The starting design was a nanobody modelled against the bacterial sulfurtransferase-like selenium metabolism protein YedF, which it contacted mainly through CDR2 and CDR3. All structures here are computed, and every statement about binding comes from a prediction of the interface, with nothing measured.

Target: MPMPDSETVLLIPRYGMGNAEPDLQLKVMSTYLKLLDENNLLPAIICFYTEGVKLTVEGSPVLDVLQSLEAKGVRIIVCVNCLTYYDLSDKFRVGIECGLTDIIEAQWHASKVLSL

Starting design: QVQLQESGGGLVQAGGSLRLSCAASGNIRESDRMGWYRQAPGKEREFVASILFFDYTKYADSVKGRFTISRDNAKNTVYLQMNSLKPEDTAVYYCAVERLVLFGPPPYETYWGQGTQVTVSS

Backbone model:
């Protein structure tokens, strides 16, 4: 019997991972992404929306690791309405600007969706 | 498939204005980015402007403040209003539609028009 579709989609809706103090949330997010990169645990798509889009702009501590993941073939998509809300469109540095419809299609067609 | 037809190119004096149009046929999706590129003789094709949806725009630094991109979704048409034209704006202008590919490479499927010549005289 063939294995299930192994395509994994990550959703990152926050400037951090989990629910805790902001500096801990950001530290854990940074470590999580670094470990994915170092161990080649590559999701098919990472979706950034709402506050999570702040991780894709100038000044973010995770730009280098996101760029490394993207160079390895991870599709990074970032909600444009959210970038516009925060006035961050001109500071966008990594990924592909997209609409919410693209994030929905990623969710609906993934074999596994992880919301961080 | 998407097919693109540019119009509105021509010869214009420096300081003048020109409006390019690009009509798209076929299925255009919400996530498709429409835009303009240009290529001068002996140079590589370069980005000019893009629009996603109806109001998410980006411009090359060399054209900011002079060019305006807009989109008529009812007509599947994208426009480039070019004001304060300079001789360095002389190029073949190409309309493009870039469709995001969620799974697998490459990240975009790109559909190109045939190009329209813009010549800016001194």
């Amino acid at each position: 019997m063939p294995m299930p579709d192994s395509e994994t989609v990550l959703l990152i809706p926050r400037y951090g991972m989990g629910n805790a103090e902001p500096d801990l949330q950001l530290k854990v997010m940074s470590t999580y992404l670094k470990l994915l990169d170092e161990n080649n645990l590559l999701p098919a798509i990472i979706c950034f929306y709402t506050e999570g889009v702040k991780l894709t702009v100038e000044g973010s501590p995770v730009l280098d690791v996101l760029q490394s993941l993207e160079a390895k073939g991870v599709r990074i998509i970032v909600c444009v309405n959210c970038l516009t809300y925060y006035d961050l469109s001109d500071k966008f540095r990594v990924g592909i600007e997209c609409g919410l419809t693209d994030i929905i299609e990623a969710q609906w067609h993934a074999s596994k969706v992880l919301s961080l | 498939q998407v097919q693109l037809q540019e119009s509105g190119g021509g010869l214009v004096q420096a300081g003048g204005s020109l409006r390019l149009s690009c009509a798209a046929s076929g299925n255009i999706r919400e996530s498709d980015r429409m835009g303009w590129y240009r290529q001068a003789p002996g140079k590589e094709r370069e980005f000019v402007a893009s629009i996603l949806f109806f109001d998410y725009t980006k411009y090359a630094d060399s054209v900011k403040g002079r060019f305006t991109i807009s989109r008529d979704n009812a007509k599947n048409t994208v426009y480039l209003q070019m004001n304060s034209l300079k001789p360095e704006d002389t190029a073949v202008y190409y309309c493009a539609v870039e469709r995001l590919v969620l799974f697998g490479p490459p990240p975009y499927e790109t559909y190109w028009g045939q190009g329209t010549q813009v010549t800016v005289s001194s």

Numbering runs sequentially along each chain, without an antibody scheme. In CDR3, Leu100, Leu102 and Phe103 covered a largely nonpolar target surface including Ile45, Ile77 and Ile96, while the loop's backbone hydrogen-bonded to the target's Arg75. CDR2 gathered around the target's Val80, and the binder's Arg33 and Lys58 both formed salt bridges to the target's Glu97.

L100Q with P106S was predicted to diminish binding greatly. In CDR3, Leu100 had rested on the target's Ile96 and Asp102, whereas Pro106 only grazed its Arg75. The variant had no reliable placement, perhaps because a polar amide replaced a hydrophobic contact or the loop lost proline's stiffness.

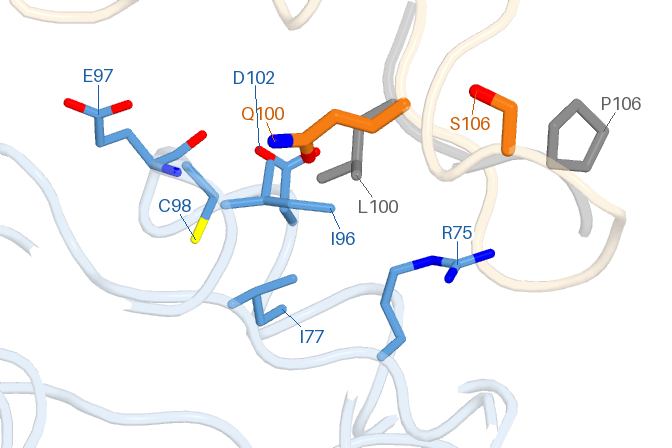
L100Q and P106S overlaid on the earlier pose near the target's Arg75, Ile96 and Asp102, with old side chains gray, new ones orange and target residues blue. Dashes in these pictures mark polar contacts in a single prediction; some don't hold up in repeat predictions, and the text doesn't count them.

F53L and K58R, both in CDR2, came out ahead in the prediction. Leu53 made less contact than Phe53 had with the target's Val80 and Gly99. Arg58, however, kept the salt bridge to the target's Glu97 and added a hydrogen bond to its Ser89 backbone, and the binder's Leu52 reached the target's Cys98. Arginine's broad guanidinium can serve two partners, a plausible source of the gain. This pair became the best design so far.

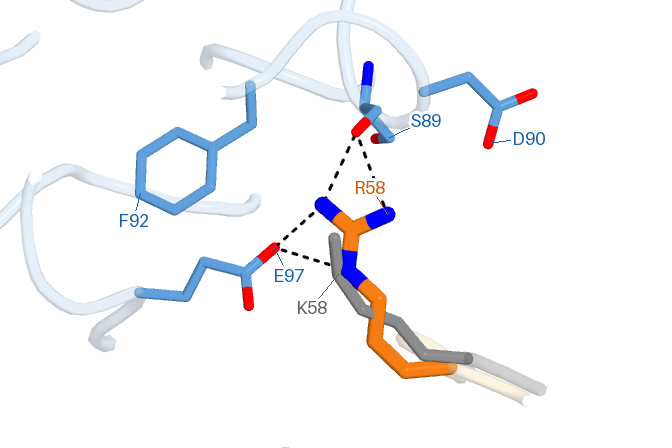
K58R beside the target's Ser89 and Glu97.

Combining R58T, L102Y and F103D ranked far worse, and no dependable pose emerged. Threonine lacked Arg58's reach and charge, tyrosine added bulk where Leu102 had met the target's Ile45 and Ala106, and aspartate put charge where Phe103 had covered its Val9 and Ala44. Any of these could have been responsible.

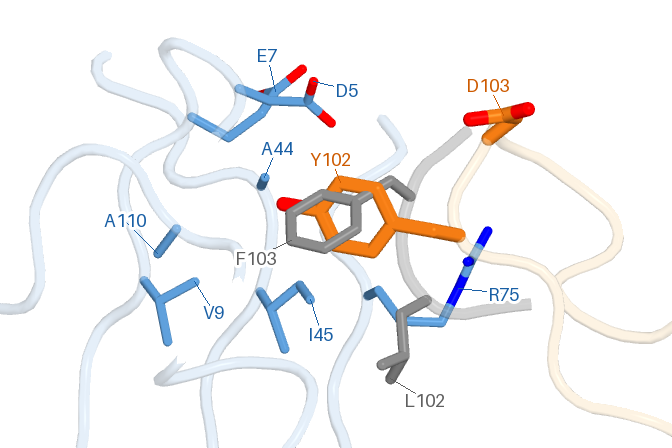
L102Y and F103D overlaid on the earlier pose near the target's Val9, Ala44 and Ile45.

R33L plus R58A was predicted to weaken binding severely. These CDR1 and CDR2 arginines had supplied both salt bridges to the target's Glu97. The model could no longer place the binder with confidence, suggesting that this carboxylate needed a positive partner.

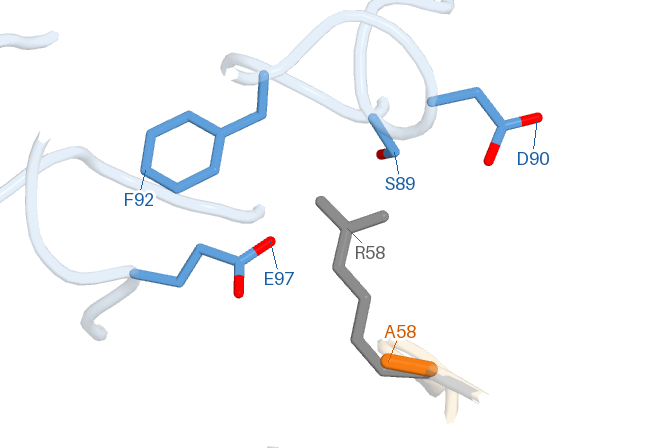
R58A overlaid on the earlier pose beside the target's Ser89 and Glu97.

D55N, V101I and Y108L together were predicted to boost binding. CDR2 position 55 had no consistent contact before or after. In CDR3, Ile101 kept valine's backbone hydrogen bond to the target's Arg75, and Leu108 touched its Ile96 more lightly than tyrosine had. The gains lay elsewhere: the binder's Ser31 hydrogen-bonded to the target's Asp102, and its Pro107 settled against the target's Arg75. The benefit may therefore have been indirect. All three replacements were carried forward.

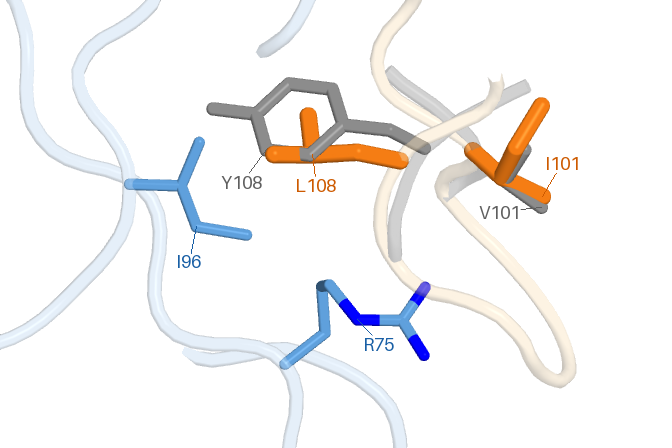
V101I and Y108L near the target's Arg75 and Ile96.

With S31V, R58A and L100A, the variant fell far behind in the prediction and had no trustworthy pose. Valine could not repeat Ser31's hydrogen bond to the target's Asp102. The alanines removed Arg58's polar contacts and most of the Leu100 side chain, which had covered the target's Ile77 and Ile96. Each loop thus gave something up.

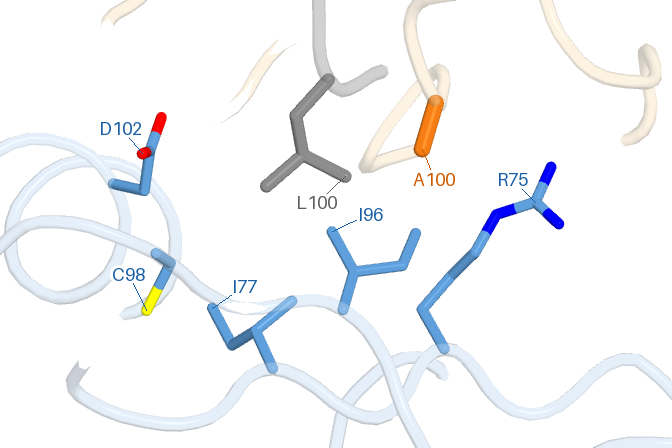
L100A beside the target's Ile77, Ile96 and Asp102.

The CDR3 replacements L100S, G104P and L108S were predicted to be strongly deleterious. Two leucines near the target's Ile96 became small and polar, and proline constrained the backbone where Gly104 had hydrogen-bonded to the target's Arg75. Either effect might explain why no convincing complex formed.

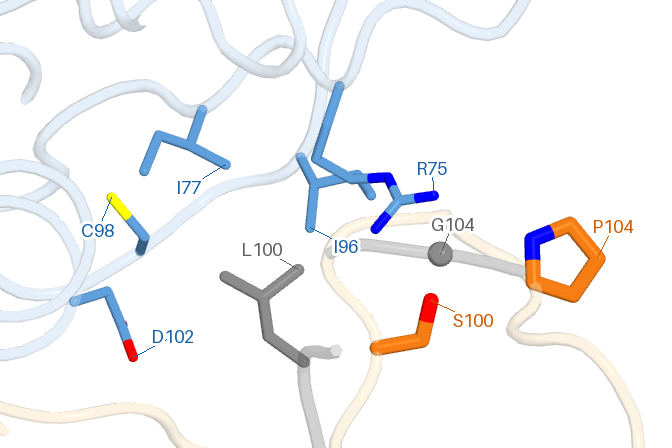
L100S and G104P overlaid on the earlier pose near the target's Arg75, Ile77 and Ile96.

L52V with L102Q ranked much worse, leaving the pose uncertain. Valine shortened a CDR2 side chain that had lain against the target's Val80, Glu97 and Cys98. Glutamine brought an amide to the CDR3 contact with the target's Ile45 and Ala106, where leucine was probably the better match.

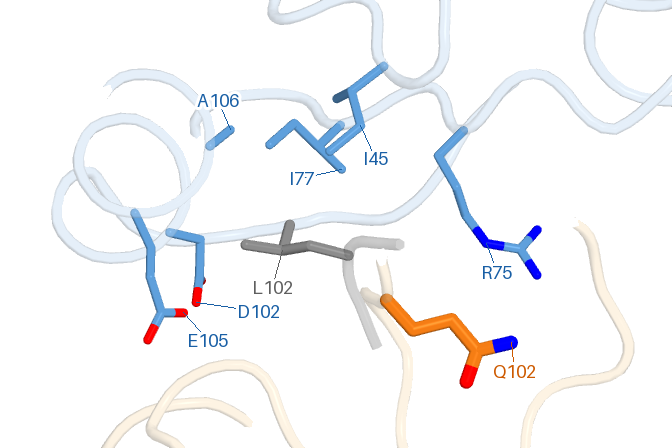
L102Q among the target's Ile45, Glu105 and Ala106.

L100F, G104V and L108Y were predicted to weaken binding sharply, and the binder found no settled position. Tyr108 had been present in the starting design, so the other two were likelier causes. Phenylalanine may have been too bulky against the target's Ile77 and Ile96, or valine may have distorted the backbone beside its Arg75.

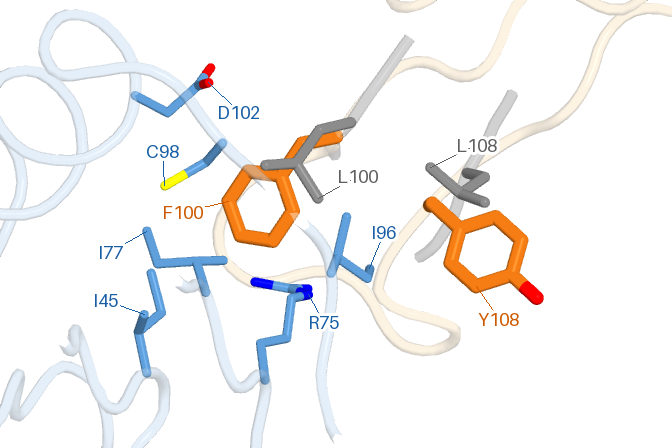
L100F and L108Y near the target's Ile77 and Ile96.

L52G paired with L53F came out far behind in the prediction. Neither CDR2 position held a lasting contact. The binder's Phe54 now met the target's Val80 and Asn81, while its Tyr56 lost the target's Val80 and Glu97. Since Phe53 had been accommodated at the start, removing the Leu52 side chain probably let the loop rearrange.

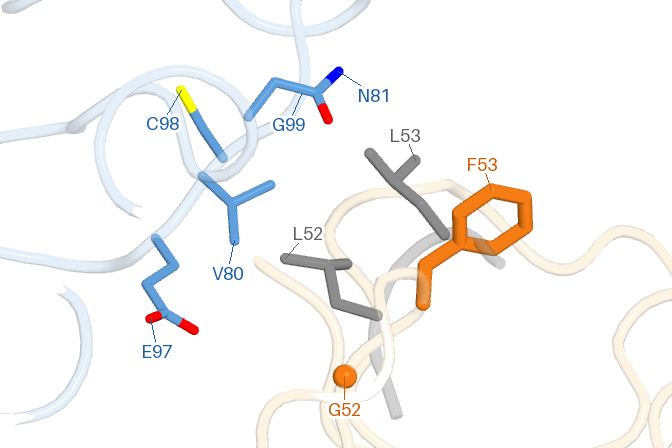
L52G and L53F near the target's Val80, Asn81 and Cys98.

E30D, L52I and F54D were predicted to strengthen binding. Ile52 kept leucine's contacts with the target's Val80 and Glu97 but not Cys98. Positions 30 in CDR1 and 54 in CDR2 had no regular target contact in either form. Nearby, the binder's Arg29 gained salt bridges to the target's Asp102 and Glu105, and its Tyr56 reached the target's Leu83. Better positioning of these neighbors could explain the gain, though no single replacement could be credited. This became the best design so far.

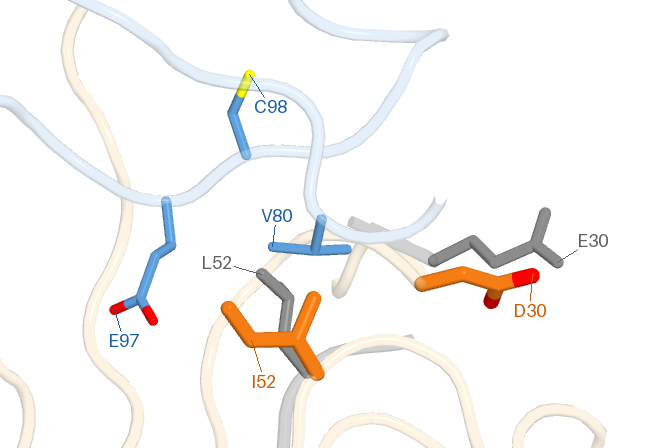
L52I and E30D, with the target's Val80, Glu97 and Cys98.

G104R, P107G and L108R, all in CDR3, ranked far worse. Arg104 lost glycine's backbone bond to the target's Arg75 and merely brushed its Met3 and Pro4. Positions 107 and 108 loosened their hold on the target's Arg75 and Ile96, and the binder's Leu100 shed several contacts. Added positive charge near Arg75 and altered flexibility may both have displaced the loop.

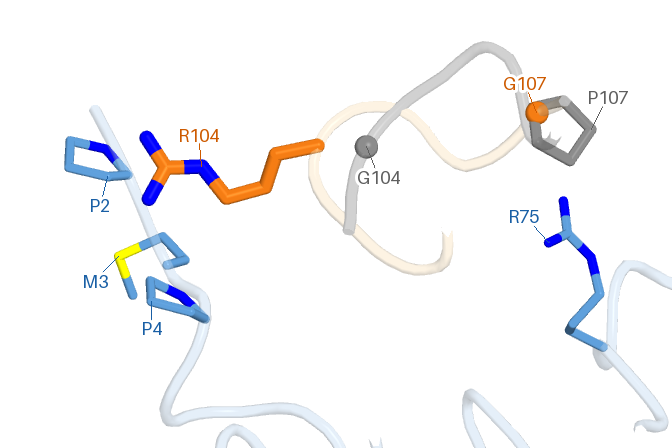
G104R and P107G near the target's Met3, Pro4 and Arg75, with the old binder overlaid on the new pose.

L100R and P106E were predicted to be highly deleterious, with no credible docking. Pro106 had scarcely met the target, but Leu100 had been nestled among its Arg75, Ile77, Ile96 and Asp102. Arginine might have paired with that aspartate, yet charge against two isoleucines was probably costly.

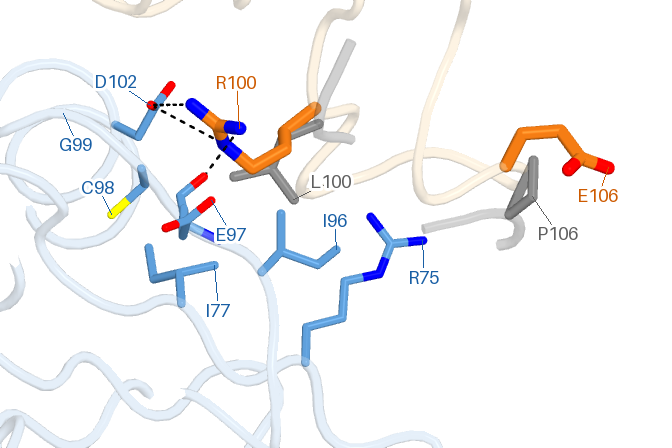
L100R and P106E near the target's Arg75, Ile77, Ile96 and Asp102.

For R58T with F103P, the prediction was greatly diminished binding. Thr58 made neither of arginine's links to the target's Ser89 and Glu97. Pro103 left the target's Ala44, Ile45 and His109 for its Ser6, and the binder's Leu102 lost its backbone bond to the target's Arg75. Both CDR2 and CDR3 appeared to lose an anchor.

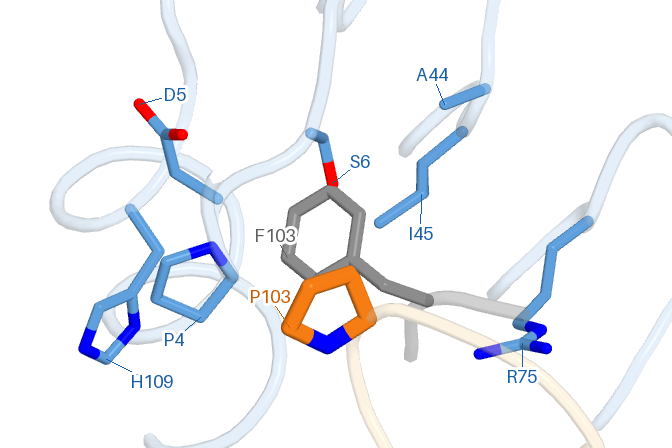
F103P near the target's Ser6, Ala44, Ile45 and His109.

I52L, F103A and G104D ranked much worse and yielded no reliable pose. Leu52 had served in earlier designs, which pointed toward CDR3. There, alanine removed the ring lying on the target's Ile45 and His109, and aspartate replaced the flexible glycine beside its Arg75.

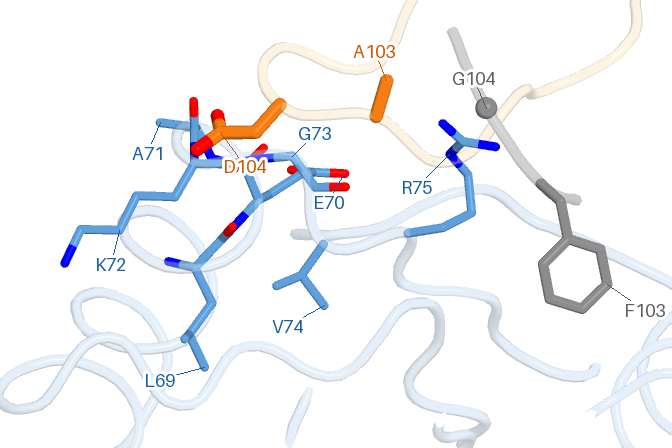
F103A and G104D overlaid on the earlier pose near the target's Val74 and Arg75.

L100I with P107N came out behind in the prediction. Ile100 kept the target's Ile77 and Ile96 and gained Cys98, but lost Arg75 and Asp102. Asn107 stayed against the target's Arg75 and added a hydrogen bond to it. That bond did not rescue the variant, possibly because leucine's shape or proline's rigidity mattered more.

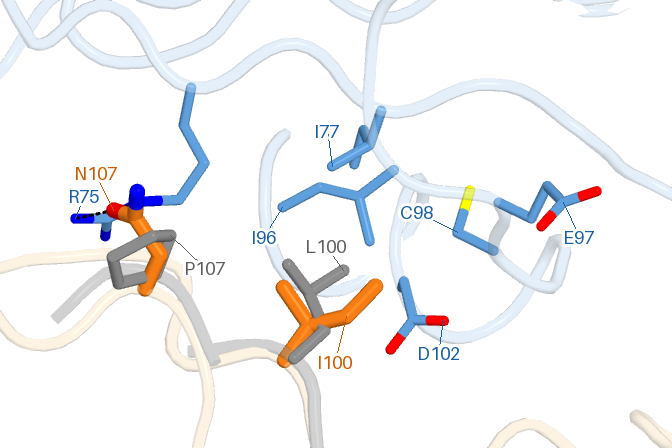
L100I and P107N near the target's Arg75, Ile77 and Ile96.

L53N, F103K and G104E were predicted to weaken binding. Asn53, like leucine, only skimmed the target's Val80 and Asn81. Lys103 kept the target's Ile45 and hydrogen-bonded to its Ser6 backbone, but gave up Ala44 and His109. Glu104 lost the backbone bond to the target's Arg75 and formed no salt bridge in exchange. Lysine's long aliphatic stem may have partly stood in for the ring.

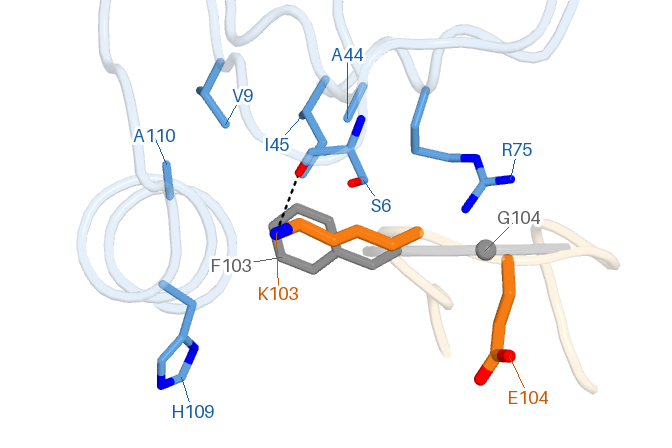
F103K and G104E near the target's Ser6, Ile45 and Arg75.

L53N, F103L and G104V ranked far worse. Asn53 hydrogen-bonded to the target's Asn81 and Val104 preserved the backbone bond to its Arg75, but Leu103 retained only the target's Ile45. The binder's Ser31, Leu100 and Leu108 also lost contacts. Hydrophobicity alone at position 103 seemed insufficient, although the contacts did not clearly explain why this fared worse than the lysine variant.

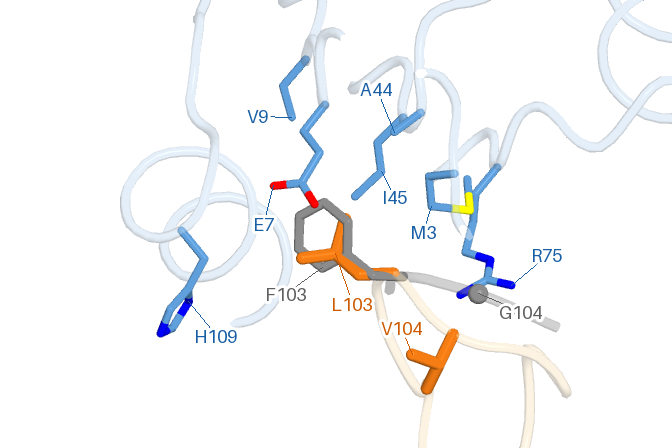
F103L and G104V near the target's Ala44, Ile45, Arg75 and His109.

R29Y with L100D was predicted to diminish binding greatly, and the placement became unreliable. Tyrosine could not form Arg29's salt bridges to the target's Asp102 and Glu105. Asp100 put a carboxylate beside the target's isoleucines and its Asp102, probably adding repulsion to the loss of packing.

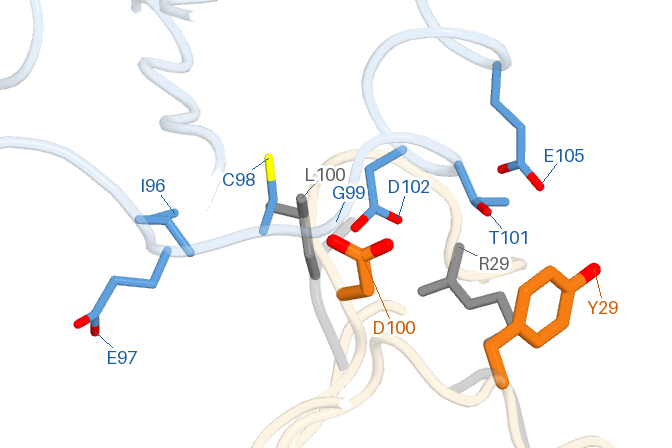
L100D and R29Y overlaid on the earlier pose near the target's Ile96, Asp102 and Glu105.

The best design overall carried E30D, L52I, F53L, F54D, D55N, K58R, V101I and Y108L. It ranked far better than the start, and its interface was predicted with confidence.

Final design: QVQLQESGGGLVQAGGSLRLSCAASGNIRDSDRMGWYRQAPGKEREFVASIILDNYTRYADSVKGRFTISRDNAKNTVYLQMNSLKPEDTAVYYCAVERLILFGPPPLETYWGQGTQVTVSS

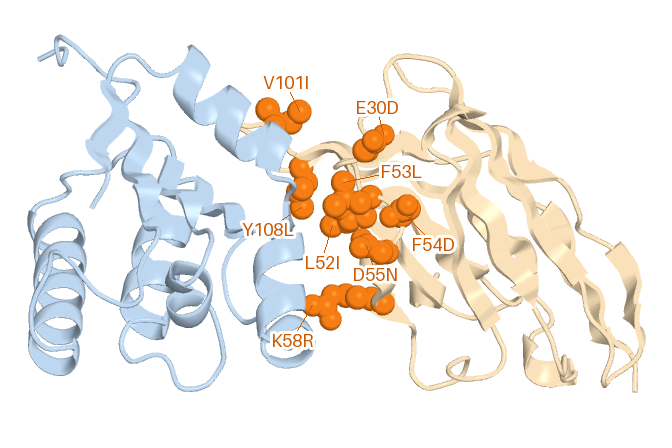
The whole final complex, with the target pale blue, the binder pale orange and side chains that differ from the start as orange spheres.

Replacements always came in groups, so preferences at single positions remain inferences. The predictions favored hydrophobic CDR3 side chains of the right shape: Leu100 on the target's Ile77 and Ile96, Leu102 on its Ile45 and Ala106, and Phe103 across its Ala44, Ile45 and His109. They also favored keeping the binder's Gly104 and Pro107, with the loop's backbone hydrogen-bonded to the target's Arg75. Around the target's Val80, they favored a large aliphatic residue at binder position 52, alongside Tyr56.

The target's acidic residues were best met by the binder's arginines, with Arg33 and Arg58 on Glu97, and Arg29, supported by Ser31, at Asp102 and Glu105. The predictions argued against shortening those arginines, putting small or polar residues at binder positions 100, 102 and 103, enlarging 100 or 102, or adding a side chain at 104. The predicted gains came from largely conservative or peripheral replacements that left these anchors in place.